Scientist: Which surface of the target, a DUF2314 domain-containing protein from Weeksellaceae, does this minibinder cover?

Colleague: Mainly one face of a helix, plus neighbouring loops. All structures and binding changes here are computed by a model, not measured.

Scientist: The target sequence is: MKYTFLAIAFATLLSSCGKKTEDAGVNAYKGLDKQKQEHKDLDSIGKEAQQTFDDFKLALSMKDTTTTNFMIQQKYQIPKSELKEGIWVSDIVNDNDTFKGIVNSTPQYIKELKVGDTITIDPNKIGDWMYYKGDKMIGGFTIKYLRSKLDDKQRAEFDKQYKVKFED

The starting binder is: MKKPEYAPVIRVDDDEIELLVEDDDDDIRIVVPKESFKPNAQFSGLSGRATAIVTWEGHEYLVELSPFPDEDSDRPSYAAYVERLD

Folding the sequences together gives this model.
Amino acid sequence: MKYTFLAIAFATLLSSCGKKTEDAGVNAYKGLDKQKQEHKDLDSIGKEAQQTFDDFKLALSMKDTTTTNFMIQQKYQIPKSELKEGIWVSDIVNDNDTFKGIVNSTPQYIKELKVGDTITIDPNKIGDWMYYKGDKMIGGFTIKYLRSKLDDKQRAEFDKQYKVKFED
Amino acid sequence: MKKPEYAPVIRVDDDEIELLVEDDDDDIRIVVPKESFKPNAQFSGLSGRATAIVTWEGHEYLVELSPFPDEDSDRPSYAAYVERLD
Repeated sequence: MKYTFLAIAFATLLSSCGKKTEDAGVNAYKGLDKQKQEHKDLDSIGKEAQQTFDDFKLALSMKDTTTTNFMIQQKYQIPKSELKEGIWVSDIVNDNDTFKGIVNSTPQYIKELKVGDTITIDPNKIGDWMYYKGDKMIGGFTIKYLRSKLDDKQRAEFDKQYKVKFED
Repeated sequence: MKKPEYAPVIRVDDDEIELLVEDDDDDIRIVVPKESFKPNAQFSGLSGRATAIVTWEGHEYLVELSPFPDEDSDRPSYAAYVERLD
């Protein structure tokens, strides 16, 4: 009696696997080029962040009371994947030109890291950097890039996460 | 599927999406529950990008979903990056 009910439920699940699939239209494929370009643009922006990291170093060293929220994003390979996860670190310290920071948010895929861990920055793995000067974000190249693709409603919601003003 | 692919989202329902991954020999149709997607922590709310790991027909996939403006609709269309992890 029990196994009869299980067999019926299993057959029903197999029938669900036969869902009708609609053919992809022209609009479904238009996004592929945009997504490829976005990945390329983010890679280029990461190179820019690496090339301008001296500006971050200088600002950090000046200890200006109007500068806050110094953060670096370091890229990590997602296990078994060609994608990388950017891990933001805060509380940046410079130890004889070796930079260290504290993991600021829980990684989605990099299981060996957790909030509060100290990492050493590899300049070749920097994907972005930022700090606030007053109410303006300096750097944050990936943040500004991705924000620029949002419409007005999406930008308003996005901006709630930050205590700075963005230029539209 | 042996390498990462950029795949169209061919169906968006209330609870799930369907991807078409074109392969040399066979097309692969992967269904992902919408609830499986998590916003990227560094880009939460940004452009609507999200990622999921899904098990489909015995294999594990990473899927990154990206919206784009659709000139023929008030709603965004979607594209996917798909990578088999096993």

The first step substitutes I to V at position 10 and R to K at position 49. What happens?

Colleague: Predicted binding is unchanged. Valine only grazes target A24, while lysine keeps arginine's salt bridge to target E38. The start remains the current lead, which changes only when a variant beats it.

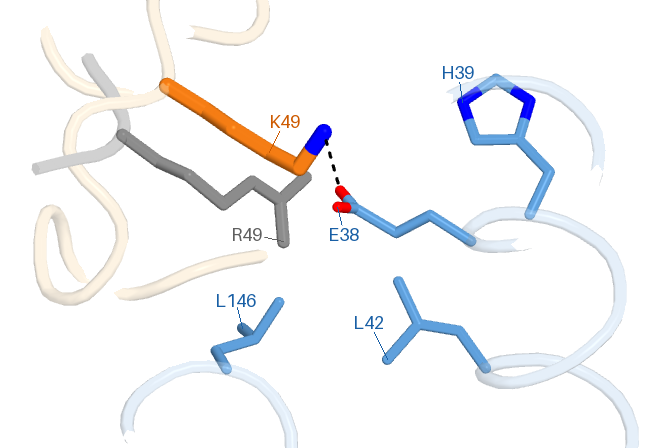
R to K at position 49 near target E38, with the old side chain gray, the new one orange and target residues blue. Only one of the repeated predictions is pictured each time, with dashes for its possible hydrogen bonds; the text follows the consensus of the predictions, so the two can differ.

Scientist: And D to S at position 13?

Colleague: The prediction stays level, although the binder shifts. This loop aspartate has no lasting contact to lose, and serine merely brushes target T21.

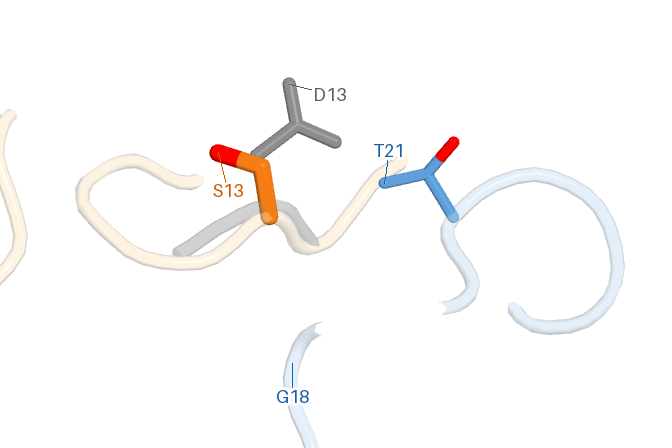
D to S at position 13 near target G18 and T21, with the old binder overlaid on the new pose.

Scientist: R to L at position 29, with E to T at position 83?

Colleague: The modelled interface deteriorates sharply, leaving no reliable placement for the binder. Its R29 has no regular target contact, whereas E83 hydrogen-bonds to target S81 and the E82 backbone. Threonine may be too short for that, but either substitution could be responsible.

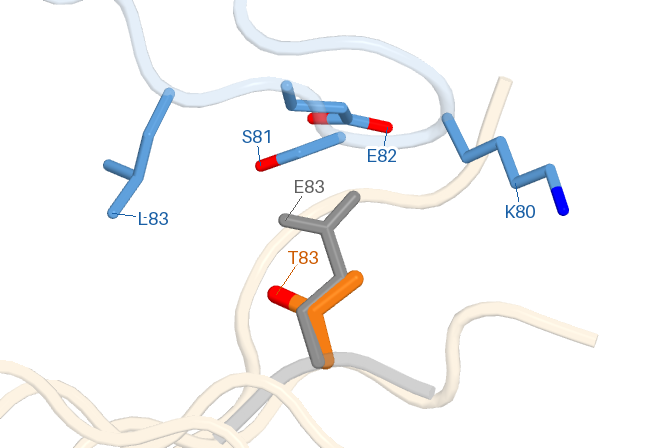
E to T at position 83, overlaid on the earlier pose beside target S81 and E82.

Scientist: What about A to L at position 80?

Colleague: That is predicted to destabilize the complex severely, and the binding pose becomes uncertain. This strand alanine hydrogen-bonds through its backbone to target Q35. A bulkier side chain may disturb that arrangement.

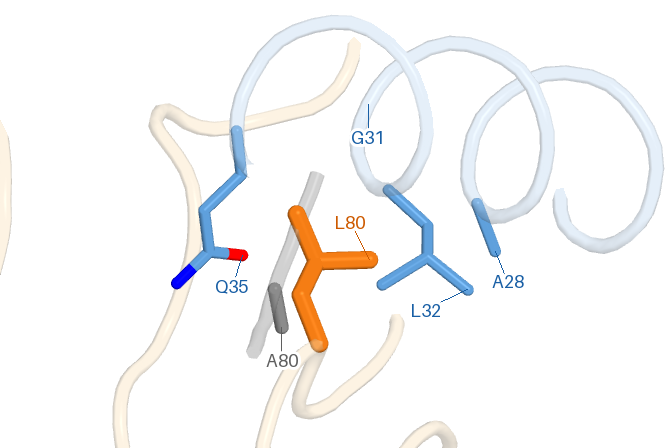
A to L at position 80 near target L32 and Q35.

Scientist: And A to K at position 80?

Colleague: It also comes out far behind in the prediction, again without a dependable pose. Since hydrophobic and charged replacements both fare badly, size is the likely problem.

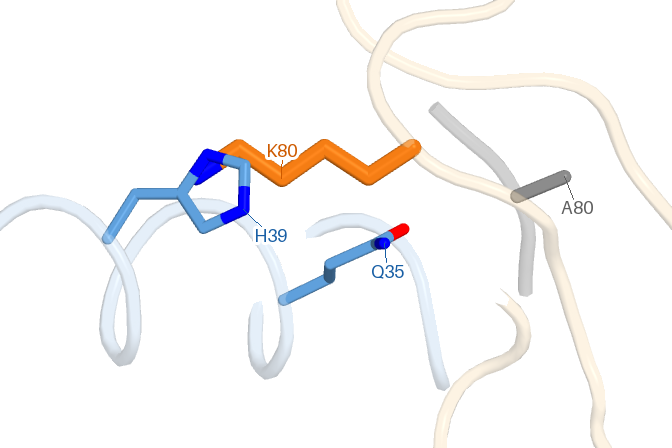
A to K at position 80, overlaid on the earlier pose near target Q35 and H39.

Scientist: L to Y at position 46?

Colleague: The modelled interface is no better or worse. This loop leucine rests against target F158. Tyrosine adds I8, L150 and Q161, so extra contact need not bring a gain.

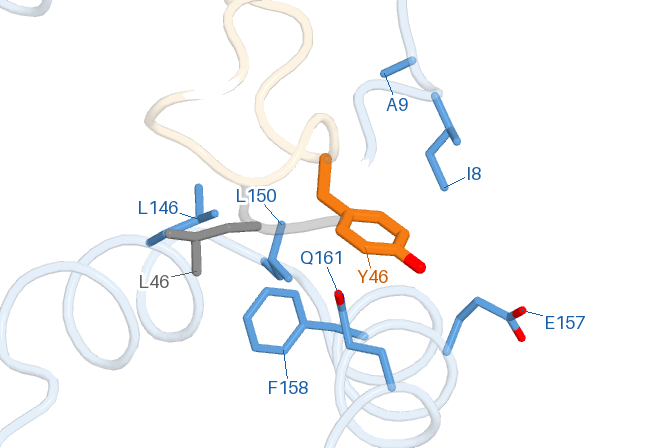
L to Y at position 46 among target I8, L150, F158 and Q161.

Scientist: N to S at position 40?

Colleague: Predicted binding is greatly improved, and this becomes the current lead. Asparagine only skims target Q108, and serine has no persistent contact, so the effect looks indirect. Binder K38 now meets Q108, and binder A41 meets target E85 and forms a backbone hydrogen bond with G86, though binder T51 loses its bond to Y109. Serine may let the loop settle differently.

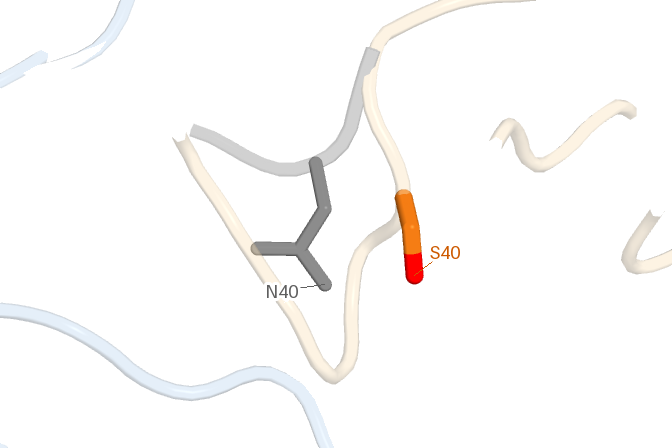
N to S at position 40, with the old binder overlaid on the new pose and no target residue close enough to draw.

Scientist: L to M at both position 46 and position 85?

Colleague: Predicted binding holds steady. Residue 46 trades target I143 and L146 for I8 and Q161 while keeping F158, and residue 85 keeps K80 but leaves S81. Both loop sites seem to accept another flexible hydrophobic side chain.

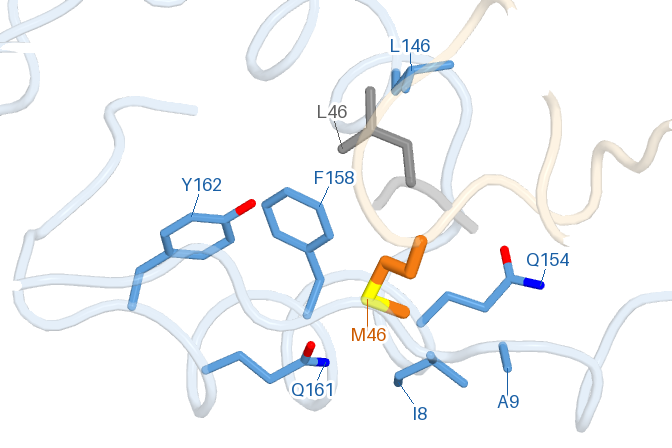
L to M at position 46 near target I8, F158 and Q161.

Scientist: P to L at position 8, with I to V at position 53?

Colleague: The pair falls far behind in the prediction. Leucine keeps proline's contacts with target A28, Y29 and L32 but loses A24, and valine still touches Y109. Binder Y81 also loses a backbone bond to target Q35. Proline's rigidity or isoleucine's extra bulk may matter in these strands, but the two aren't separated.

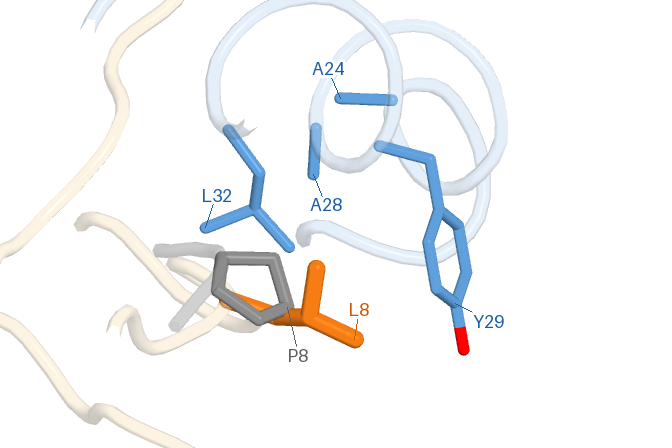
P to L at position 8 beside target A24, A28, Y29 and L32.

Scientist: D to S at position 13, with A to P at position 50?

Colleague: Predicted binding is reduced. Residue 13 gives up only a faint touch on target K20, but residue 50 loses its contact with L13. Proline, which removes a strand's backbone hydrogen-bond donor, is the likelier cause, since the serine alone was neutral earlier.

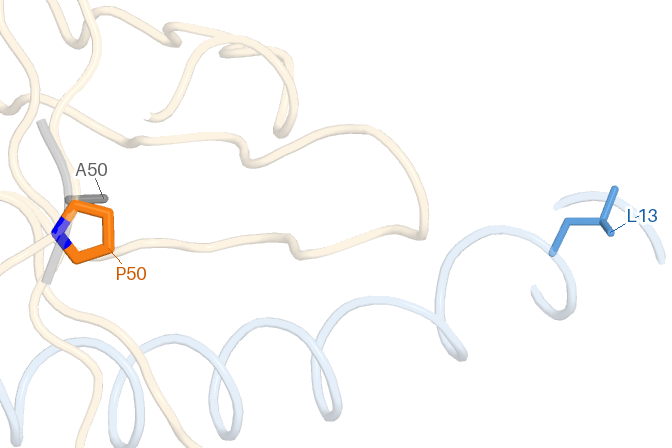
A to P at position 50 near target L13.

Scientist: A to I at position 41, with P to A at position 69?

Colleague: The modelled interface deteriorates badly, and the binder moves. Residue 41 loses target E85, Y109 and the backbone bond to G86, while residue 69 grazes target K34 either way. Branched isoleucine may not fit, though losing proline could also loosen its loop.

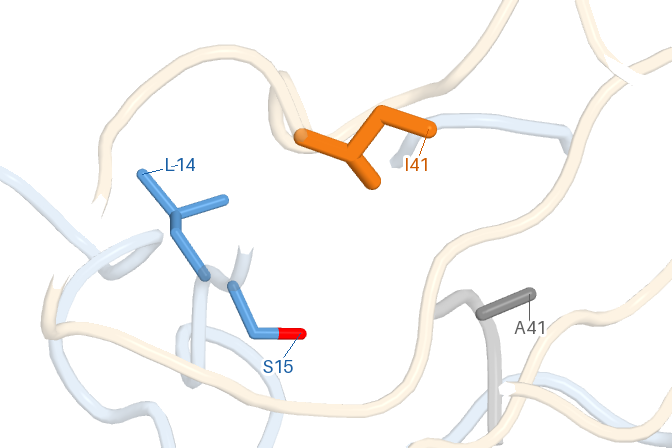
A to I at position 41 near target L14 and S15, with the old binder overlaid on the new pose.

Scientist: D to E at position 74, with A to S at position 79?

Colleague: Together they are predicted to stabilize the complex, and both carry into the current lead. Residue 74 stays off the target. Strand residue 79 already lies against target G31, L32 and Q35, and serine adds hydrogen bonds to the G31 backbone and Q35. A small hydroxyl plausibly suits that close spot, though its share isn't isolated. Binder A41 loses its bond to target G86, so that bond appears dispensable.

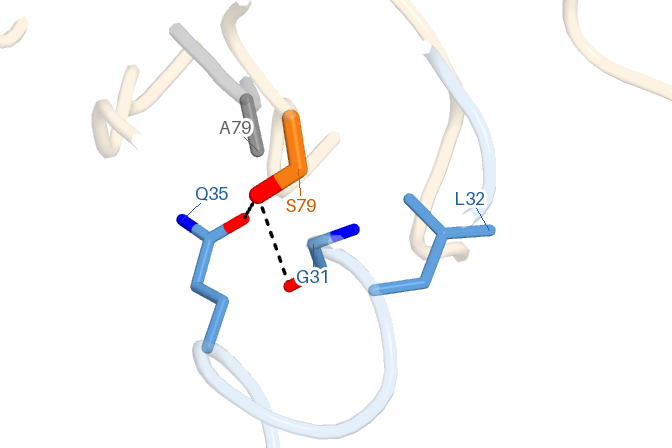
A to S at position 79 against target G31, L32 and Q35.

Scientist: D to S at position 13, with R to P at position 49?

Colleague: They come out behind in the prediction, with a shifted pose. Residue 13 loses only a glancing contact with target S16. Proline gives up the salt bridge to target E38 and just brushes L146. Lysine kept that bridge without penalty, so lost charge or a constrained backbone may be responsible.

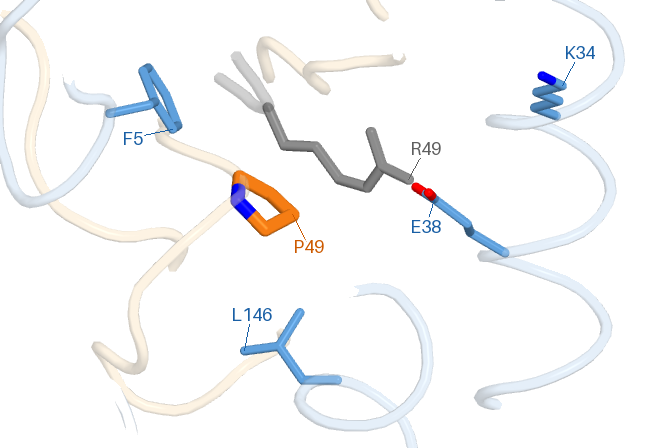
R to P at position 49 near target K34, E38 and L146.

Scientist: D to S at position 13, with S to E at position 47?

Colleague: Predicted binding is about the same. Serine again leaves target S16. Previously unengaged, loop residue 47 now hydrogen-bonds to target Q154, while binder Y78 loses its bond to the target L13 backbone. These changes may cancel.

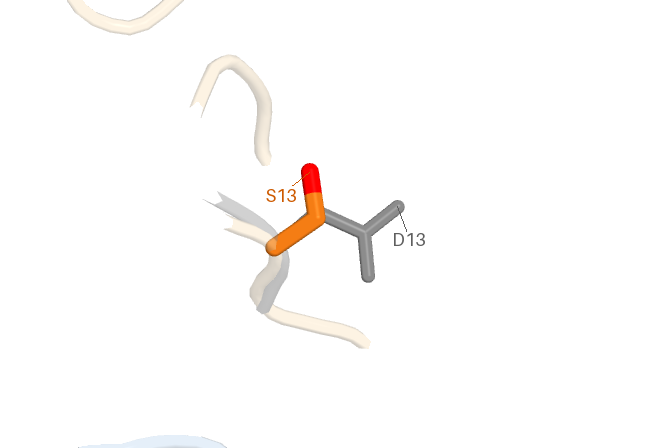
D to S at position 13, with the old binder overlaid on the new pose and no target residue within drawing range.

Scientist: V to Q at position 12, with I to L at position 28?

Colleague: The prediction shows no real difference. Strand residue 12 exchanges hydrophobic contact with target L14 for a backbone hydrogen bond with target E22. Residue 28 stays away from the interface.

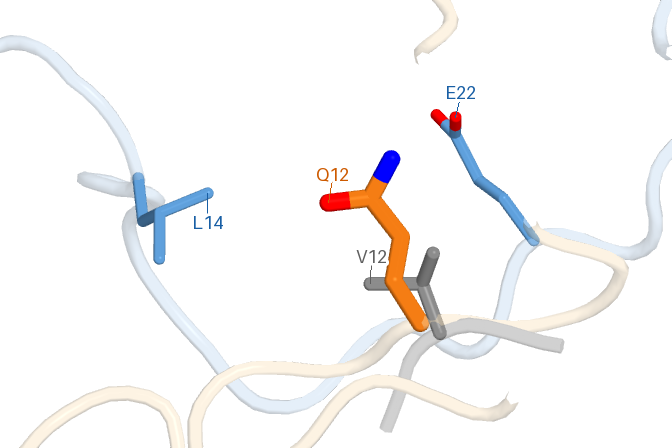
V to Q at position 12 near target L14 and E22.

Scientist: V to Q at position 12, with F to L at position 43?

Colleague: Predicted binding is much reduced, and the binder shifts. Glutamine leaves target L14 and only skims K20, T21 and E22. The loop phenylalanine spans target E38, H39, L42 and L146, but leucine retains just L146. Glutamine was just tolerated, so suspicion falls on losing the ring.

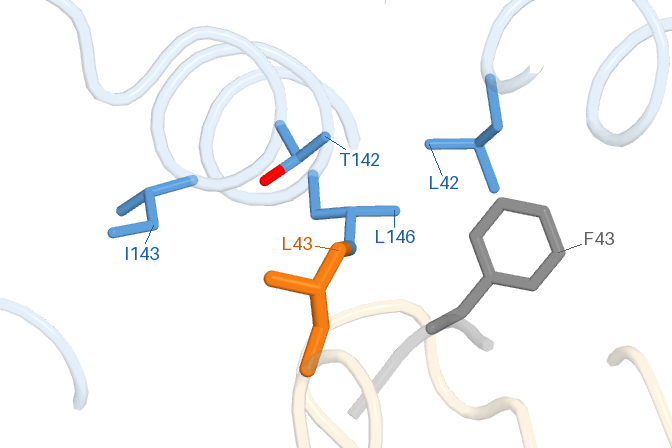
F to L at position 43 near target L42 and L146, with the old binder overlaid on the new pose.

Scientist: F to L at position 43, with S to E at position 47?

Colleague: Again the modelled interface deteriorates steeply. Leucine holds only target L42, and glutamate lightly touches A9, F10 and Q154. Both partners of this leucine were tolerated in other pairs, which suggests it is too small to bridge the target helices as phenylalanine does.

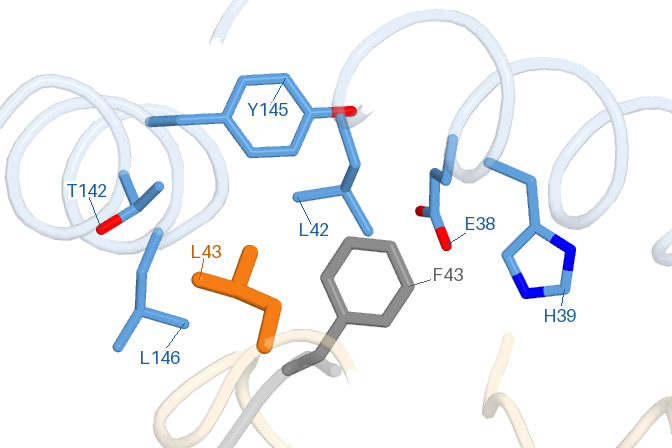
F to L at position 43 among target E38, H39, L42 and L146.

Scientist: S to T at position 47, with Y to E at position 81?

Colleague: That is predicted to destabilize the complex greatly. Threonine merely grazes target L146. The strand tyrosine covers target H39 and L83, whereas glutamate lies against L32 and Q35, and binder Y6 loses its hydrogen bond to H39. Replacing the ring with a charge probably disrupts this cluster, though it isn't tested alone.

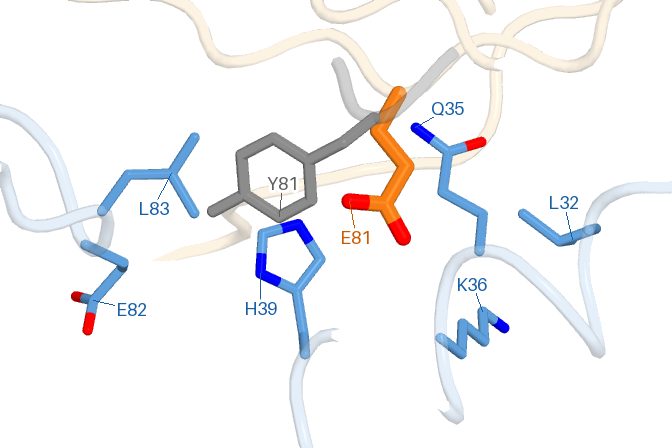
Y to E at position 81 near target L32, Q35, H39 and L83.

Scientist: Which design is best overall?

Colleague: The one with N to S at position 40, D to E at position 74 and A to S at position 79. It comes out far ahead of the start, with a confidently predicted interface.

Its sequence is: MKKPEYAPVIRVDDDEIELLVEDDDDDIRIVVPKESFKPSAQFSGLSGRATAIVTWEGHEYLVELSPFPDEDSERPSYSAYVERLD

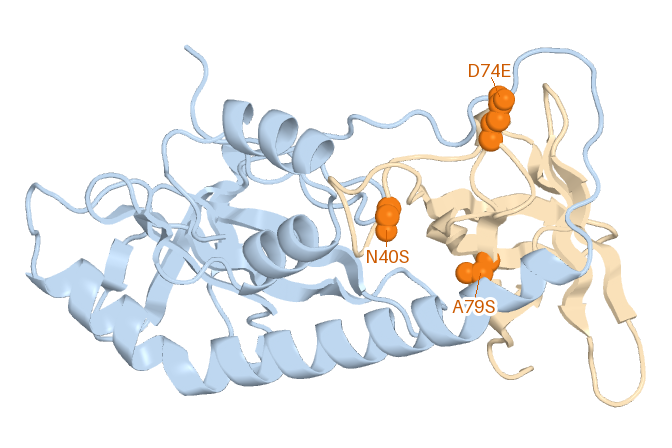
The final complex, with the target pale blue, the binder pale orange and the substituted side chains as orange spheres.

Scientist: So what does this target want from a binder?

Colleague: The predictions favor small residues against the helix around target G31 and Q35, namely binder S79 and A80, with serine at loop position 40. They favor aromatic rings at binder positions 43 and 81, around target H39, L42 and L83, and a positive side chain at 49 for target E38. Binder Y6 and E64 hydrogen-bond to target H39, and binder E83 to target S81, though their importance isn't isolated.

Binder positions 13 and 46 look tolerant. The predictions argue against bulk at 80 and, less certainly because the substitutions came in pairs, against losing either ring, enlarging A41, putting proline at 49 or 50, or replacing P8 and I53 together.